The target was a tetratricopeptide repeat protein from Bacillales.

Target sequence: MSVDQNLLGKVLEKEGKIDEAILLYEENVEKGFDGSFPYDRLSIIYRKQGKFADEIRILEKAISVFEKVNKQRPDRDPKLHQYKKRLEKAKKLME

Starting nanobody sequence: EVQLVESGGGLVQAGGSLRLSCVASGILVSKSLLAWYRQPPGNERDWVATILSRLIAYADSVKGRFTVSRDNAKNTLYLQMNSLEPEDTATYYCWDEKRKIWGQGTLVTVSS

All structures and outcomes were computed rather than measured, with each effect judged by comparing predicted interfaces.

The first mutant, Ala57Asn in the nanobody's CDR2 (numbered sequentially along the chain), was predicted to bind far worse than the starting design. Alanine had only grazed the target's Leu12 and Glu20, and with asparagine the binder could not be placed reliably. A larger, polar side chain may have been hard to accommodate beside the target's leucine. Alanine was kept.

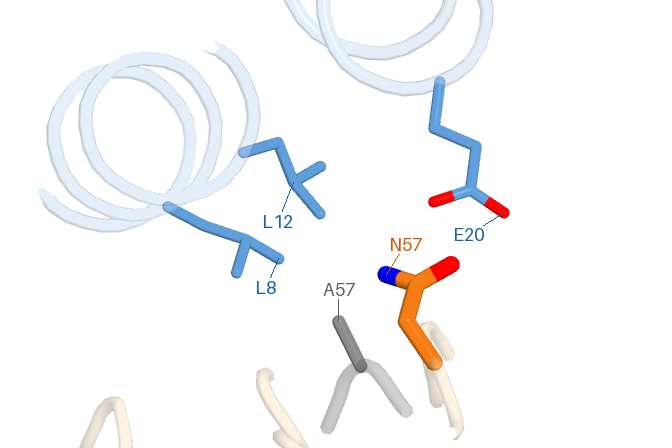
Ala57Asn is shown with the old side chain in gray, the new one in orange, and target residues Leu8, Leu12 and Glu20 in blue. Throughout, dashed lines are the polar contacts of just the one model drawn; some don't hold up in repeat predictions, and the text doesn't count them.

Lys98Leu, in CDR3, was expected to give a stronger binder than the starting design. Neither lysine nor leucine made a lasting contact with the target, so the contacts did not explain the gain. This mutant became the best design so far, and Leu98 was carried forward.

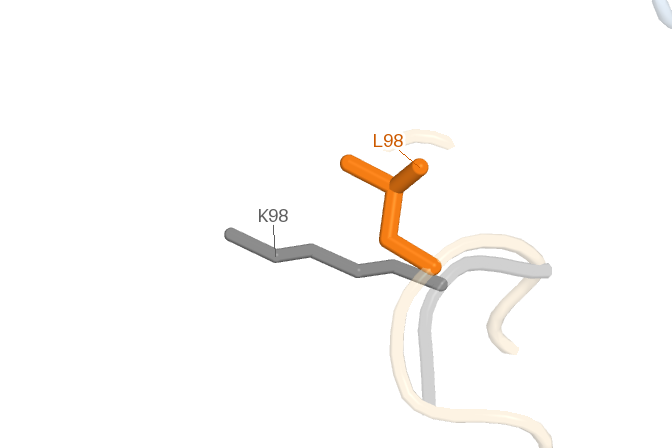
Lys98Leu is shown with no target residue near enough to be drawn.

With Leu55Pro in CDR2, the nanobody was predicted to bind far worse than the best design so far. Leucine had rested against Asp4, Gln5 and Leu8 on a target helix, whereas the mutant had no dependable binding position. Proline offers less nonpolar surface and restricts the backbone, and either property could have contributed. The replacement was discarded.

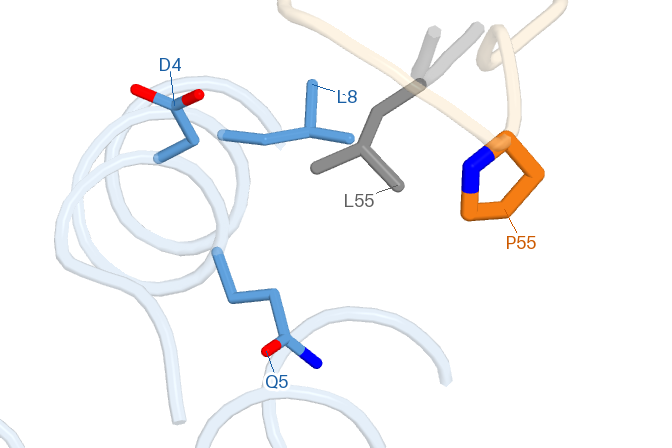
Leu55Pro is shown laid onto the earlier design's pose, with target residues Asp4, Gln5 and Leu8.

The CDR1 replacement Leu33Val was expected to make a much weaker binder. Leucine had made only light contact with the target's Leu7 and Val11, yet with valine the complex became uncertain. Valine is shorter by one carbon and may have failed to reach this nonpolar patch. Leu33 stayed.

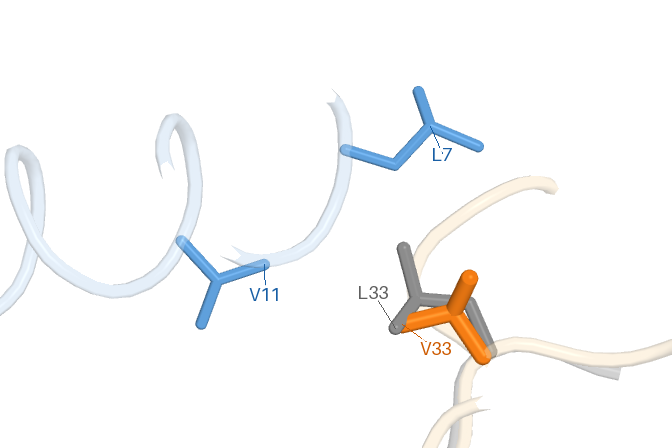
Leu33Val is shown with target residues Leu7 and Val11.

The Leu55Val mutant was predicted to bind far worse and was set aside. Leucine's packing against the target's Asp4, Gln5 and Leu8 gave way to an unreliable model of the complex. Since valine is also hydrophobic, the result suggested that this position needed length or shape as well as nonpolar character.

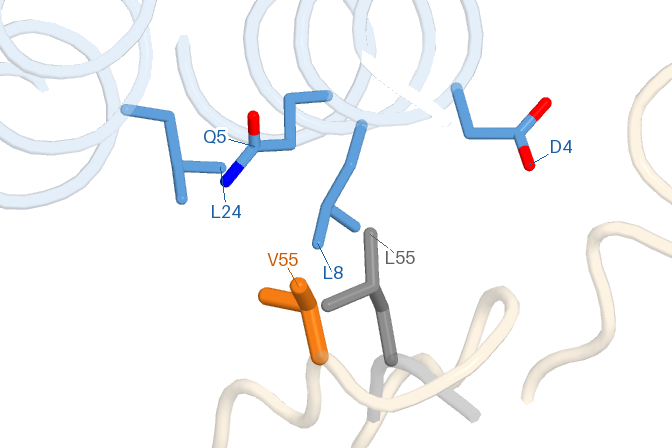
Leu55Val is shown with target residues Asp4, Gln5, Leu8 and Leu24.

A much weaker binder was expected from Ala57Leu. Alanine had lightly brushed the target's Leu8, Leu12 and Glu20, and leucine left no convincing arrangement of the two proteins. Both a polar and a nonpolar enlargement had now fared badly, which pointed to limited room at this position. Alanine was again retained.

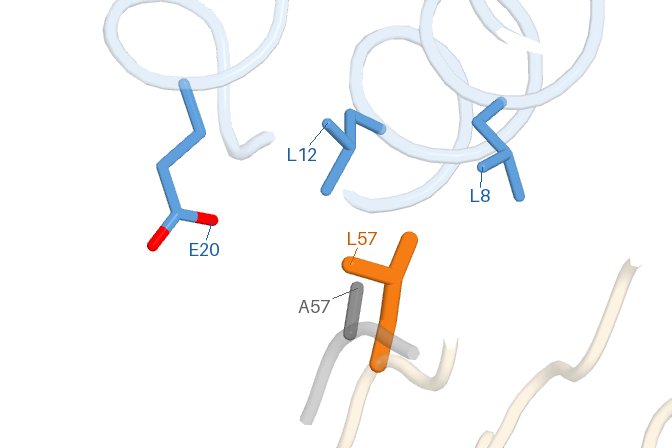
Ala57Leu is shown with target residues Leu8, Leu12 and Glu20.

Leu55Gln gave a mutant predicted to bind far worse, and it was not kept. Where leucine had lain against the target's Asp4, Gln5 and Leu8, no contacts could be assigned with confidence. Glutamine has the reach that valine lacks, but its polar amide was probably a poor partner for the target's Leu8.

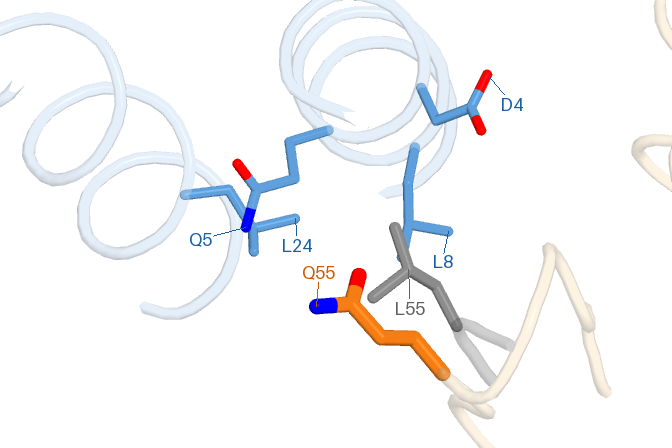
Leu55Gln is shown with target residues Asp4, Gln5, Leu8 and Leu24.

The Leu55Ile mutant was expected to be a far weaker binder. Although isoleucine matches leucine in size and is similarly hydrophobic, it yielded no trustworthy counterpart to leucine's fit on the target's Asp4, Gln5 and Leu8. Isoleucine branches nearer the backbone, so the precise shape of the side chain appeared to matter. Leu55 remained.

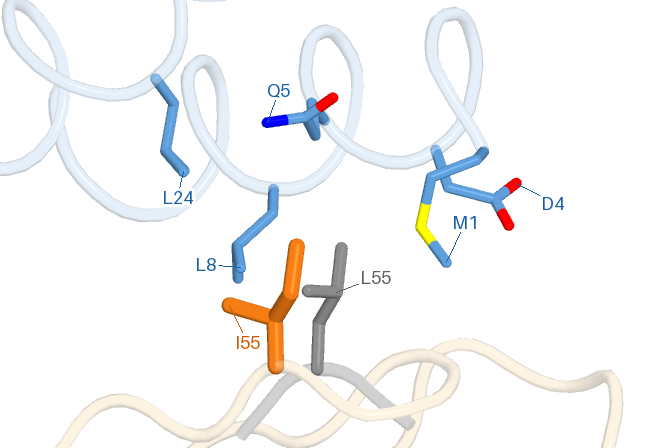
Leu55Ile is shown with target residues Met1, Asp4, Gln5, Leu8 and Leu24.

The Leu52Ile mutant, altered in CDR2, was predicted to bind far better. Both side chains packed against the target's Asp4 and Leu7, and the contact changes lay elsewhere. The binder's Ala57 now settled against the target's Leu12, while its Lys63 came near the target's Lys17, a potentially repulsive pairing. Isoleucine's branching may have seated the loop more snugly, enough to outweigh any repulsion. The same exchange thus had opposite effects at binder positions 52 and 55. This mutant, carrying Ile52 and Leu98, became the best design so far.

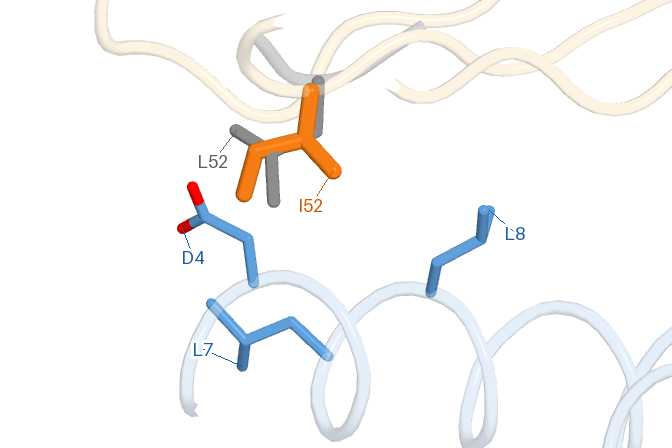
Leu52Ile is shown with target residues Asp4, Leu7 and Leu8.

Arg54Trp, in CDR2, was expected to produce a weaker binder than the best design so far. Arginine had scarcely reached the target's Met1, whereas tryptophan packed against it, so the loss was not evident from the contacts. Packing on a probably mobile chain end may have been worth little, and the charged arginine may have better suited an exposed site. Arg54 was kept.

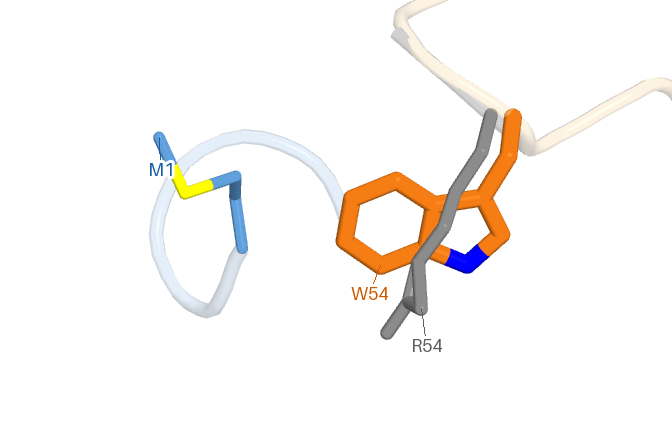
Arg54Trp is shown with target residue Met1.

At the neighboring position, the Ser53Asn mutant was predicted to bind about as well as the best design so far. Serine had only skimmed the target's Asp4, and asparagine formed a hydrogen bond to it, but the binder's Ala57 lost its packing on the target's Leu12. The gain and loss may have canceled out. The replacement was not carried forward.

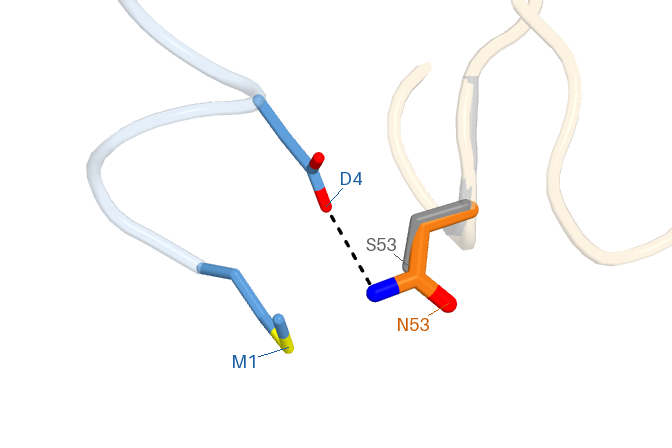
Ser53Asn is shown with target residues Met1 and Asp4.

With Glu97Leu in CDR3, the nanobody was expected to be a much weaker binder. Glutamate had both packed against the target's Val11 and formed a salt bridge with its Lys14, while the mutant could not be positioned with confidence. Leucine could supply nonpolar surface, but the missing negative charge was a likely cost. Glu97 stayed.

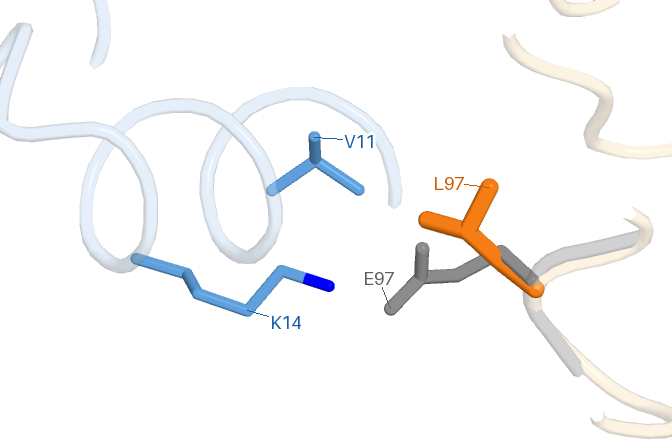
Glu97Leu is shown laid onto the earlier design's pose, with target residues Val11 and Lys14.

The Ile52Phe mutant was predicted to bind far worse and was dropped. Isoleucine had fitted against the target's Asp4 and Leu7, but phenylalanine left the binding geometry unresolved. Its broad, rigid ring was probably too bulky for a site that had accepted both leucine and isoleucine.

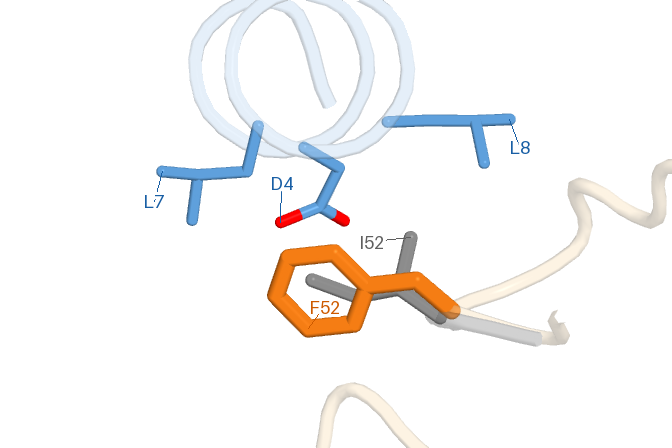
Ile52Phe is shown with target residues Asp4, Leu7 and Leu8.

Leu33Gly was expected to yield a far weaker binder. In the best design so far, leucine leaned on the target's Val11, whereas glycine made no persistent contact. The binder also lost the packing of Ala57 on target Leu12 and the salt bridge from Glu97 to target Lys14. Its Trp47, Ile52 and Ser53 gained contacts with the target's Val11, Leu8 and Asp4, respectively, and its Lys100 no longer lay near target Lys14, but these changes did not compensate. Removing one side chain seemed to have shifted the wider interface, and leucine was retained.

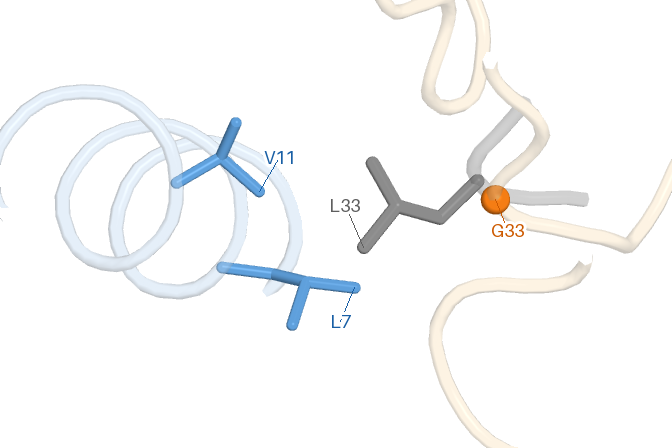
Leu33Gly is shown with target residues Leu7 and Val11.

The Glu97Tyr mutant was predicted to bind far worse and was rejected. Glutamate's contacts with the target's Val11 and Lys14 disappeared, and the nanobody adopted a different pose, with tyrosine against the target's Leu24. A large, uncharged ring apparently could not support the original arrangement.

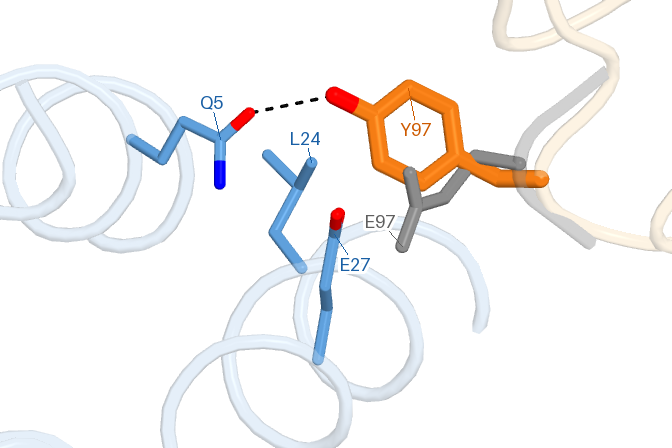
Glu97Tyr is shown with the old binder laid onto the new pose, alongside target residues Gln5, Leu24 and Glu27.

Glu97Asp left predicted binding essentially unchanged. The shorter aspartate only grazed the target's Val11 and made no salt bridge to its Lys14, but the binder's Lys100 also ceased to lie near that lysine. Relief of this repulsion may have offset the lost contacts. Taken with the leucine and tyrosine mutants, the result suggested that negative charge mattered more here than the particular salt bridge. Glutamate was kept.

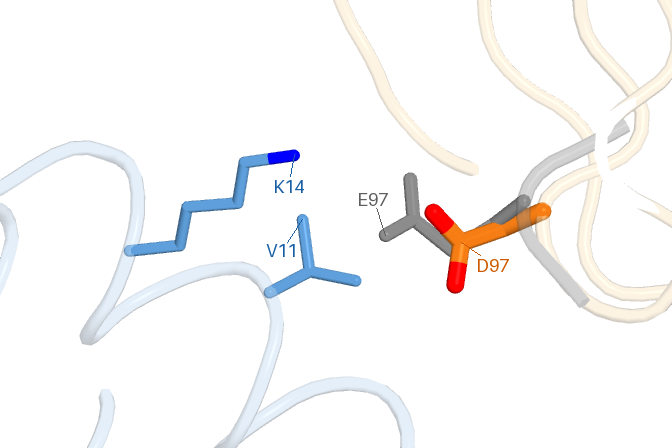
Glu97Asp is shown with target residues Val11 and Lys14.

The best design overall combined Leu52Ile and Lys98Leu. It was predicted to bind far better than the starting nanobody, and its interface was modelled with confidence.

Final nanobody sequence: EVQLVESGGGLVQAGGSLRLSCVASGILVSKSLLAWYRQPPGNERDWVATIISRLIAYADSVKGRFTVSRDNAKNTLYLQMNSLEPEDTATYYCWDELRKIWGQGTLVTVSS

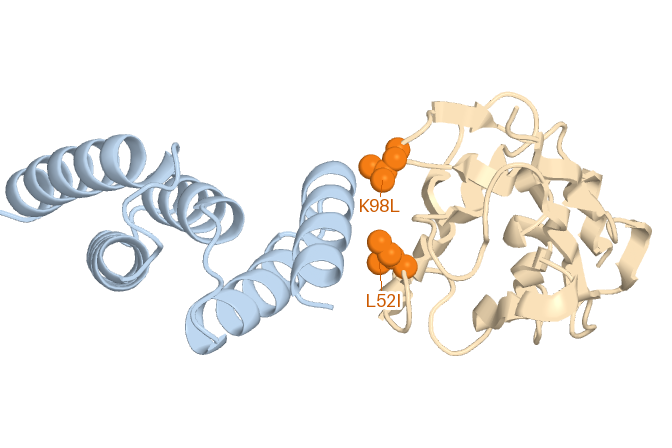
The final complex is shown with the target in pale blue, the binder in pale orange, and the side chains changed by Leu52Ile and Lys98Leu as orange spheres.

For this target, the predictions favored a closely fitted surface over its nonpolar helical residues Leu7, Leu8, Val11 and Leu12, supplied largely by the binder's Leu33, Trp47, Thr50, Ile52, Leu55 and Ala57. Polar contacts surrounded this patch: binder Tyr37 hydrogen bonded to target Glu15, and binder Asp60, Lys63 and Glu97 formed salt bridges with target Lys17, Glu20 and Lys14, respectively. The roles of the framework residues and Thr50 rested on modelled contacts alone, since none was replaced.

Among the binder side chains tried, the predictions favored leucine at 33 and 55, isoleucine at 52, the small alanine at 57 and an acidic residue at 97. They also preferred arginine to tryptophan at 54 and, for no evident structural reason, leucine to lysine at 98, while serine and asparagine served about equally at 53. They argued against shortening residue 33, adding bulk at 52 or 57, changing the shape or polarity of 55, and removing the negative charge at 97.